# An antibody Fv against Treponema Prp

One arginine stands out on the ribosomal processing cysteine protease Prp from Treponema. It sits on a strand near the end of the target sequence, where the heavy (VH) and light (VL) chains of our starting antibody Fv both meet it. Every structure and binding outcome here comes from prediction, not from measurement.

Target: MLLEVGDRGQFLSAVASGHAARGTRGGDVVCAAVSVLLRTAVLGLERLGPQIEAADRGFLSFRVGGCPDSALALLCFTAEFLERGLRTLMQEYPSSVHLCVRRGVVCA

Starting Fv: VH: EVKLEESGGGLVQPGGSMKLSCVASGITFTDYFMSWVRQSPEKGLEWVAEISPKILNYATHYAASVKGRFTISRDDSKSSVYLQMNNLRPEDTGIYYCTTEHVIIIPFAYWGQGTSLTVSS VL: DIVLTQSPASLAVSLGQRATISCRASESLSEYSEAQMNWFQQRPGQPPKLLIYAASKLYSGVPARFSGSGSGTDFSLNIHPMEEDDTAMYFCQQSEYVPLTFGGGTKLEIK

Predicted structure:
Amino acid sequence: MLLEVGDRGQFLSAVASGHAARGTRGGDVVCAAVSVLLRTAVLGLERLGPQIEAADRGFLSFRVGGCPDSALALLCFTAEFLERGLRTLMQEYPSSVHLCVRRGVVCA
Amino acid sequence: EVKLEESGGGLVQPGGSMKLSCVASGITFTDYFMSWVRQSPEKGLEWVAEISPKILNYATHYAASVKGRFTISRDDSKSSVYLQMNNLRPEDTGIYYCTTEHVIIIPFAYWGQGTSLTVSS
Amino acid sequence: DIVLTQSPASLAVSLGQRATISCRASESLSEYSEAQMNWFQQRPGQPPKLLIYAASKLYSGVPARFSGSGSGTDFSLNIHPMEEDDTAMYFCQQSEYVPLTFGGGTKLEIK
């Protein structure tokens, strides 16, 4: 799981692979939990026109279309919420969840 | 077996241009960030540029010292990454390594052998 | 930019003993994530080789005598027991903040 965050802490993108956790203990639970976290984030950001892509080979990408100043607080909360949720999964299923965060990313 | 091969280095005068290439094999190239890292005795290891995979819309980032002068690009059909270097300066001298990060599992696990660039008057 | 300060710059360790290399970040890496601090070994004339990622995870094929630890601003690489093949340069590198940055390196050799 990769999470990209801007220089003000705002959420920019997330990339997940549901198939990377298959064959590990708790992999199905992790895939479901990650899916719920991402789908919930998409619903919470729907007014920003988020872009969702299912890439070949089981990757799922979620990106925001823009970073208006009026949405900064919402995007910062979303980043923190996702990071905290994914860390809880990492603590319970350390072999099934690998979280990488990239910070200071420029909003395209 | 994973293999990264750089090419295109050499001697160039200040203000000149050069293009580096790197060809990857043994990986699913489209899953990886591709990056250039350079090394000199004076500055050590320095991250230069990266280009994200297609799923992250080929986003690019550059070190401040090269921004505006260097352009990273990739061709997924050829499993290749490129570094176009313009307006070269003596401080750009060093060994340039091609390296990778997997989009999900993240270390710089694979490195080329490097190609030497010398910018000298 | 995150400046990584390695210490010591040079270290000589007796065969079979413990080598410890420190890396200090100028700003805290996230304690909520596994901090994205990586460690590399570089022998003369070779590219860097990944040893440790995510502060403490051993890369595949790396001997278990290598270990990493730390969080926040303070990280370390440990080698125990020290072996002849461990004579090399060692670099820390953070991959959490753009731009990505490397430490200045530590020369490790047999005493």

Numbering is sequential along each chain. Binder residues carry VH or VL, and all others belong to the target. The arginine is R102, salt-bridged to VH E50 and VH E101. Each mutant is compared with the parent, the best design so far.

## The helix and the sheet

Weaker or stronger: the mutant with VL S33D, VL E34Q and VL S95T? Neither, by prediction, so the parent stays. In CDR-L1, VL S33 only grazes E83 and R87 on the target helix, and aspartate finds no lasting partner. VL Q34 mostly gives up the glutamate's packing on M90, while VL T95 in CDR-L3 keeps the backbone hydrogen bond to R102. VL K57 loses its hydrogen bond to H98, but these losses appear to cost little.

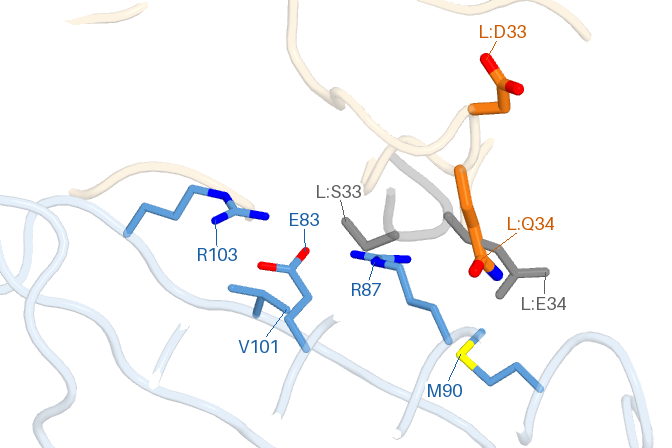
VL E34Q and VL S33D near E83, R87 and M90, with old side chains gray, new ones orange and target residues blue. Only one of the repeated predictions is pictured each time, with dashes for its possible hydrogen bonds; some don't hold up in repeat predictions, and the text doesn't count them.

Are VH I55V, VH L56N and VH I104S bad news for binding? Yes, predicted binding suffers. VH I55 in CDR-H2 lies across V15, A55, F59 and S61 on the target's sheet, and the shorter valine packs only on F59. VH N56 keeps V15 and adds a backbone hydrogen bond to R63, but leaves E4. In CDR-H3, VH S104 gives up packing on M1, V15, A16 and F59. Less hydrophobic cover on the sheet is a likely cause.

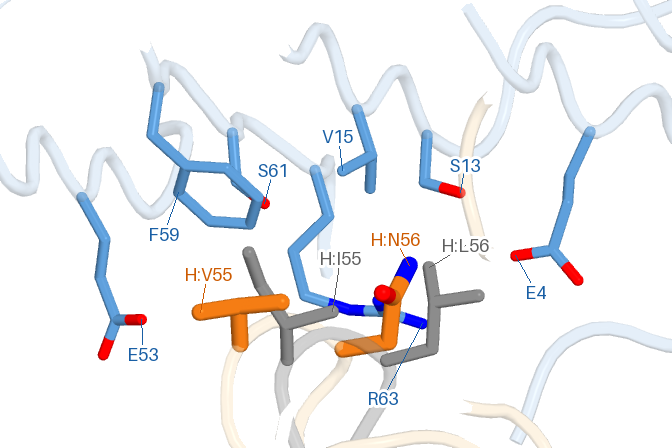
VH I55V and VH L56N beside V15, F59, S61 and R63.

Which binds more tightly, the parent or the mutant with VH T30S, VH I106Q and VL L100F? The mutant is predicted to, and it becomes the parent. VH S30 loses the threonine's hydrogen bond to R57, and VH 106 has no steady contact before or after. VL F100 packs on R102 as leucine did, and VH F33 now joins it, while VL Q36 lets go of C100 and V101. Aromatic rings suit arginine's flat, charged end, which may help, though no mutation is tested alone.

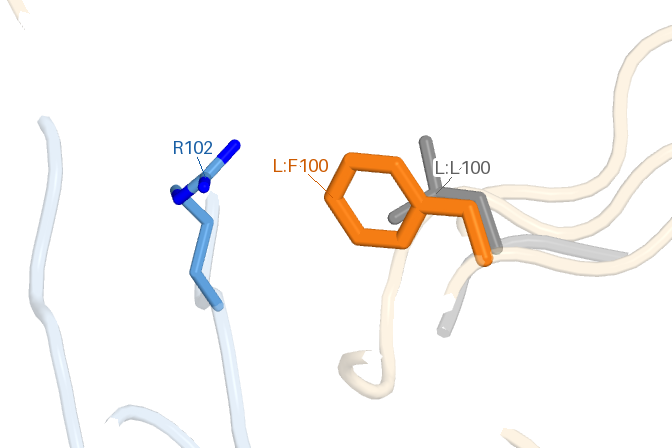
VL L100F next to R102.

Do VH T28D, VH I104F and VL Q36E make binding weaker or stronger? Weaker, the prediction says. VH D28 turns a glancing contact with R57 into a salt bridge. VH F104 keeps the isoleucine's partners and adds L2, S17 and a backbone hydrogen bond to H98, while VH V103 shifts from F59 to L2. VL E36, like the glutamine, only brushes the target. These mostly richer contacts do not explain the decline.

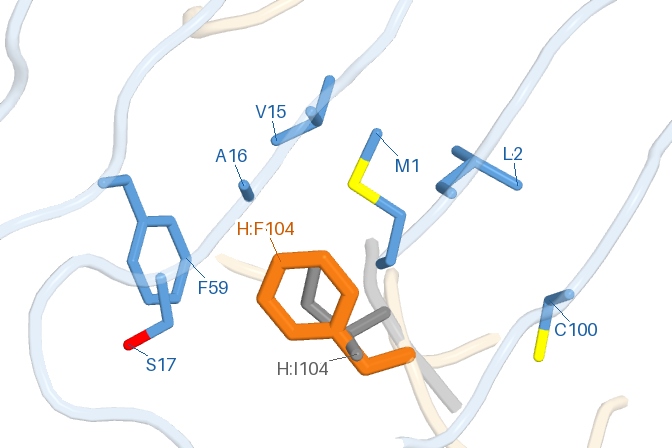
VH I104F among M1, L2, V15, A16, S17 and F59.

Is it bad news to combine VH E50R, VH L56I and VL Y97F? Yes, predicted binding falls sharply, and the complex cannot be placed with confidence. In the parent, VH E50 pairs with R102, VH L56 packs on V15 and VL Y97 rests on R103. Putting a positive charge opposite R102 is the obvious suspect, but there are no reliable new contacts to check.

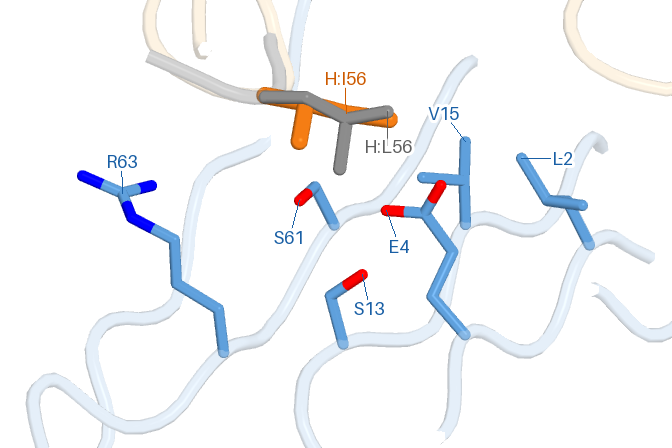
VH L56I with E4, S13, V15 and R63.

Compare the parent with the mutant carrying VH L56F, VH N57D and VH V103M: which binds more tightly? The parent, by a wide predicted margin. VH F56 spreads from V15 onto L2, E4 and S13, and VH D57 replaces packing on R63 with a salt bridge. VH M103 keeps F59 but loses V15. VH I55 loses its backbone hydrogen bond to S61, and CDR-L1 gains contacts with R84 and R87. Bulkier side chains may shift the Fv on the sheet, though the contacts hardly account for so large a drop.

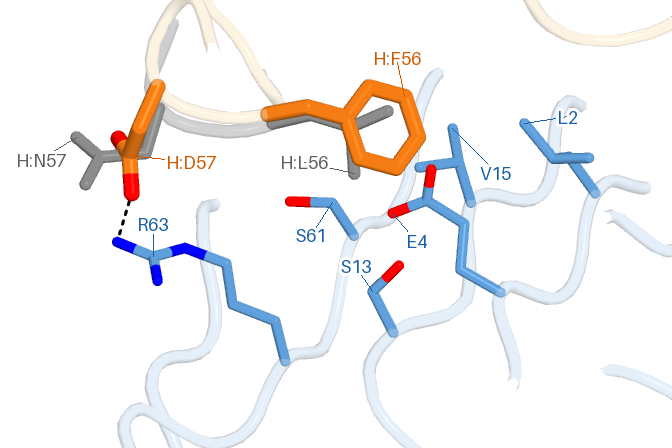
VH L56F and VH N57D near L2, E4, S13, V15 and R63.

## The strand around R102

Weaker or stronger with VH I105E, VL A35L and VL V98I? Stronger, as modelled, and these mutations carry forward. VL A35 has no steady contact, but leucine reaches C100 and R102. VL I98 keeps the backbone pairing with R103 and adds packing on V105, as does framework residue VH H61. VH E105 drops a faint contact with C100. VL Y32 gains E83 and L99, while VH I104 leaves V15 and VL F100 eases away from R102. Longer hydrophobic side chains plausibly fill space along the strand and the loop beyond it.

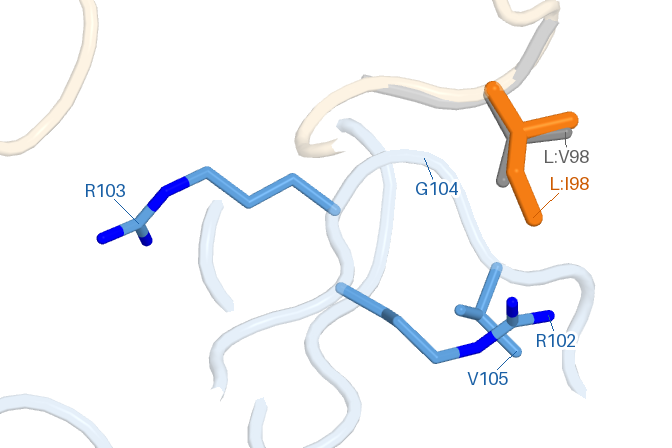
VL V98I beside R102, R103, G104 and V105.

Do VH F33K, VL E34Y and VL L35I spell trouble? Yes, predicted binding drops steeply, and no dependable arrangement emerges. In the parent, VH F33 packs on L2 and R102, VL E34 hydrogen-bonds to H98 and pairs backbones with L99, and VL L35 covers C100 and R102. Lysine could repel R102, and the other mutations could unsettle the fit along the strand, but their effects cannot be separated.

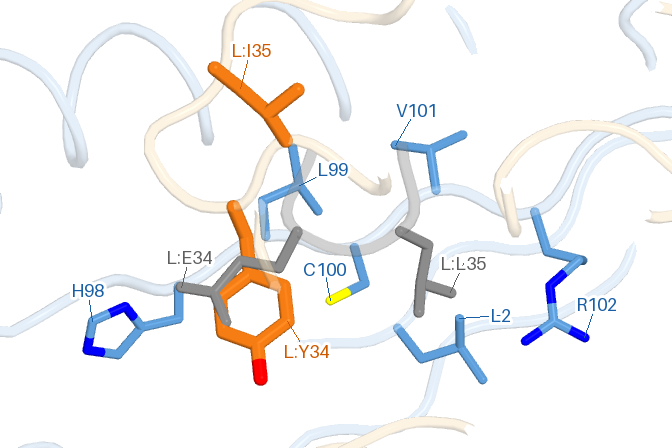
VL E34Y and VL L35I along H98, L99, C100 and R102.

Which holds the target more tightly, the parent or the mutant with VH I104L, VL E96M and VL F100L? The parent is expected to. VH L104 extends from F59 to M1, V15 and S17, and VL L100 restores packing on R102. VL M96 keeps the packing and backbone pairing with R103 but cannot form a salt bridge. VH F33 leaves R102, and VL S30 and VL Y32 lose hydrogen bonds to R103 and E83. The added packing seems not to repay these losses.

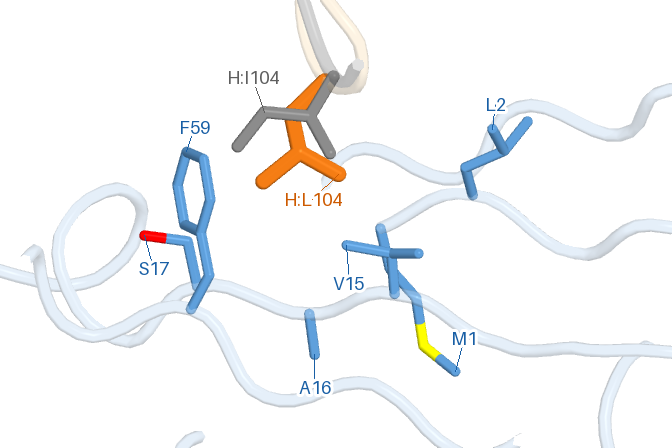
VH I104L against M1, V15, S17 and F59.

Does binding weaken or strengthen with VH F33L, VL S30N and VL Y32G? It weakens greatly in the prediction. The parent's VL Y32 hydrogen-bonds to E83 and R103 and packs on R87, M90 and L99, linking helix and strand. Glycine leaves only faint contacts. VL N30 loses the serine's hydrogen bond to R103, and VH L33 leaves L2 and scarcely reaches R102. Small gains on L2 and S17 elsewhere apparently cannot replace the rings.

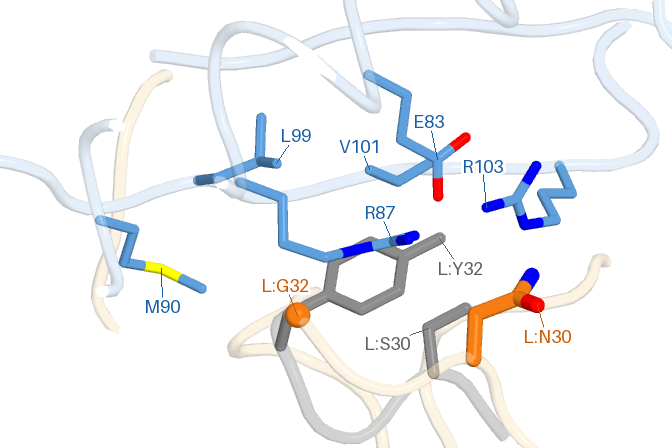
VL Y32G and VL S30N near E83, R87, M90, L99 and R103.

## The sheet face and CDR-L3

Are VH I55R, VL E96D and VL Y97T bad news? Yes, computed binding declines. VH R55 keeps F59 but loses A55 and S61. VL D96 retains the salt bridge and backbone pairing with R103 without the glutamate's packing, and VL T97 still packs there as tyrosine did. VH D31 loses its salt bridge to R57, VH V103 leaves V15 and VH I104 leaves F59. A long, charged side chain probably fits this largely nonpolar patch of sheet poorly.

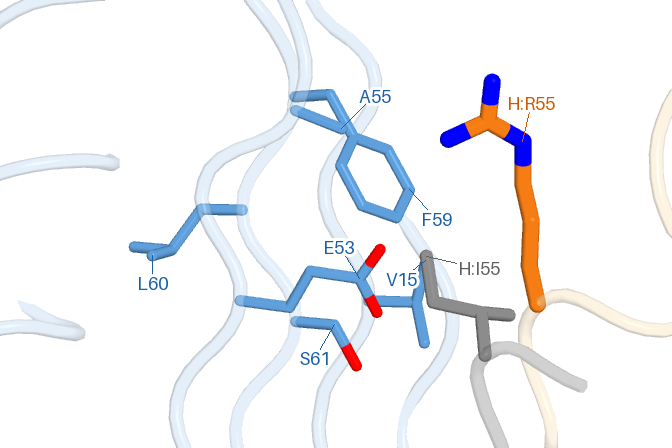
VH I55R over V15, A55, F59 and S61.

Set the mutant with VH L56I, VL S33D and VL F100I against the parent: which binds more tightly? The prediction favors the parent. VH I56 keeps V15 but loses R63, and VL I100 gives up a light contact with R102. VL S33 packs on V101 and hydrogen-bonds to its backbone, whereas aspartate merely brushes R87. Packing on V105 also disappears. VL S33D appeared earlier in a neutral mutant, so it may cost something only now that the serine engages the strand.

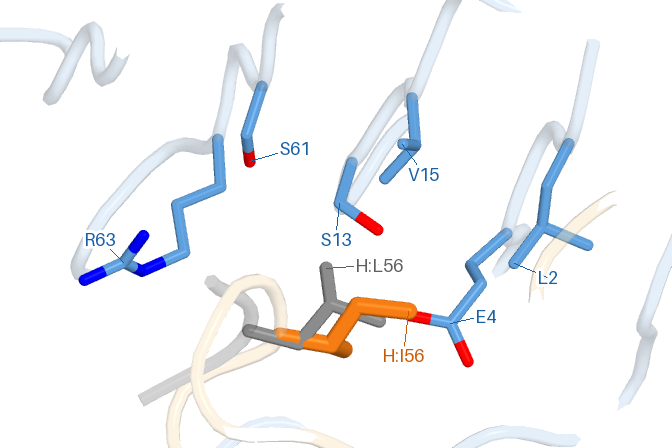
VH L56I beside V15, S61 and R63.

## CDR-L1 between helix and strand

Weaker or stronger: the mutant with VL Y32Q, VL L35I and VL F100S? Weaker, as predicted. Of the tyrosine's partners, VL Q32 keeps only R87. VL I35 loses C100 and R102, perhaps because isoleucine branches closer to the backbone, and VL S100 makes no steady contact. The VH E101 salt bridge to R102 and the hydrogen bonds from VL S30 and VL S33 also go. New packing on V15, A16 and L99 apparently falls short.

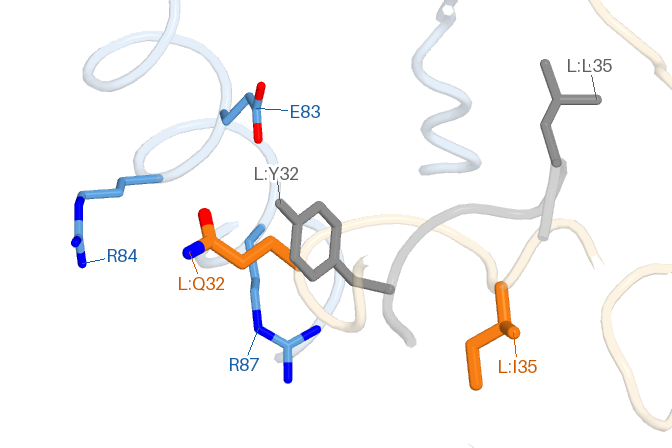
VL Y32Q and VL L35I with E83, R84 and R87, the old binder laid onto the new pose.

Does binding suffer with VH F33V, VL Y32T and VL L35I? Yes, it is predicted to. VH V33 leaves L2 and only skims R102, and VL I35 again loses the strand. VL T32 still holds E83 and R87 but not M90, L99 or R103. Hydrogen bonds to S61, V101 and R103 vanish elsewhere, against gains on R87, L99 and C100. A small polar residue seems able to hold the helix without spanning to the strand.

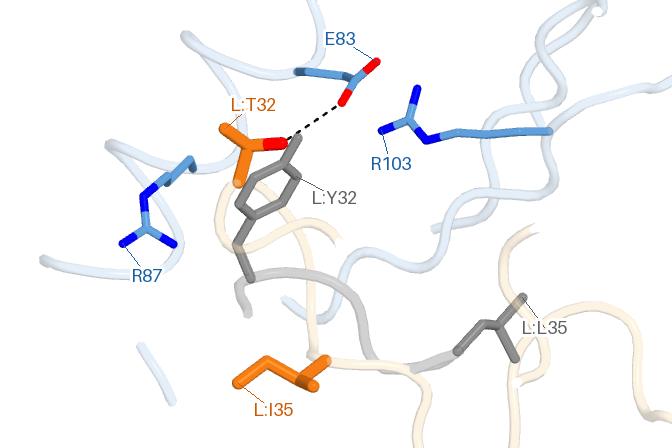
VL Y32T and VL L35I with E83, R87 and R103, the old binder laid onto the new pose.

Which is the tighter binder, the parent or the mutant with VH D31Q, VL S30W and VL L35A? The parent, in the prediction. VH Q31 trades the R57 salt bridge for packing on F59. VL W30 gives up the R103 hydrogen bond and packs on E83 and R87, possibly displacing VL Y32, which loses both. VL A35 is too short for C100 and R102, although VL Q36 returns to C100 and V101. VH H61 also leaves V105.

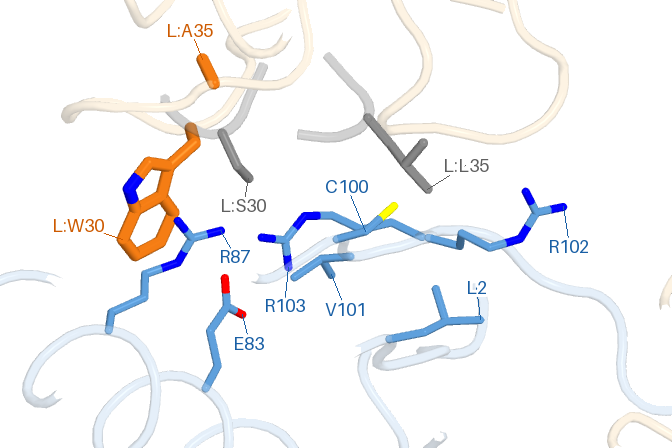
VL S30W and VL L35A near E83, R87, C100, R102 and R103.

## What this target wants

The best design carries VH T30S, VH I105E, VH I106Q, VL A35L, VL V98I and VL L100F, and is predicted to bind far better than the start, with a confidently modelled interface.

Its sequence: VH: EVKLEESGGGLVQPGGSMKLSCVASGITFSDYFMSWVRQSPEKGLEWVAEISPKILNYATHYAASVKGRFTISRDDSKSSVYLQMNNLRPEDTGIYYCTTEHVIEQPFAYWGQGTSLTVSS VL: DIVLTQSPASLAVSLGQRATISCRASESLSEYSELQMNWFQQRPGQPPKLLIYAASKLYSGVPARFSGSGSGTDFSLNIHPMEEDDTAMYFCQQSEYIPFTFGGGTKLEIK

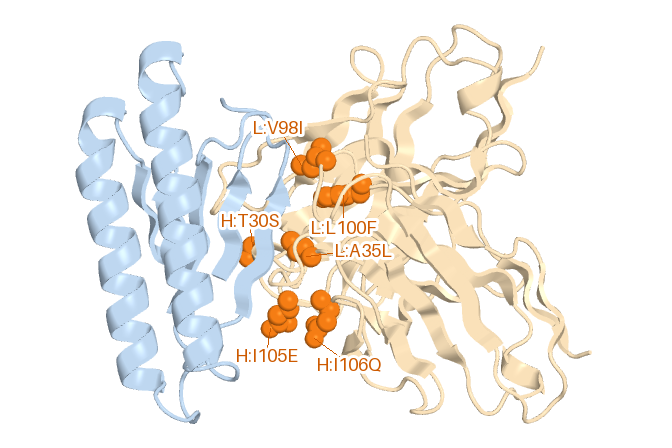
The whole final complex, target pale blue and binder pale orange, with side chains that differ from the start as orange spheres.

Every mutant changes several positions, so single-residue preferences are inferences. Around R102, the predictions favor acids at VH 50 and VH 101, an aromatic ring at VH 33 and leucine at VL 35. At R103 they favor glutamate at VL 96, serine at VL 30 and backbone pairing from VL 98, where isoleucine also reaches V105. Tyrosine at VL 32 spans helix and strand, while VL S33 and VL E34 hold the strand's backbone.

On the sheet around V15 and F59, they favor medium-sized aliphatic side chains: VH I55, VH L56, VH V103 and VH I104, with VH D31 pairing with nearby R57.

The predictions argue against positive charges facing R102, shrinking VH F33 or VL Y32, replacing VL L35 with isoleucine or alanine, and putting bulky or polar residues on the sheet. Extra contacts alone do not make a better predicted binder.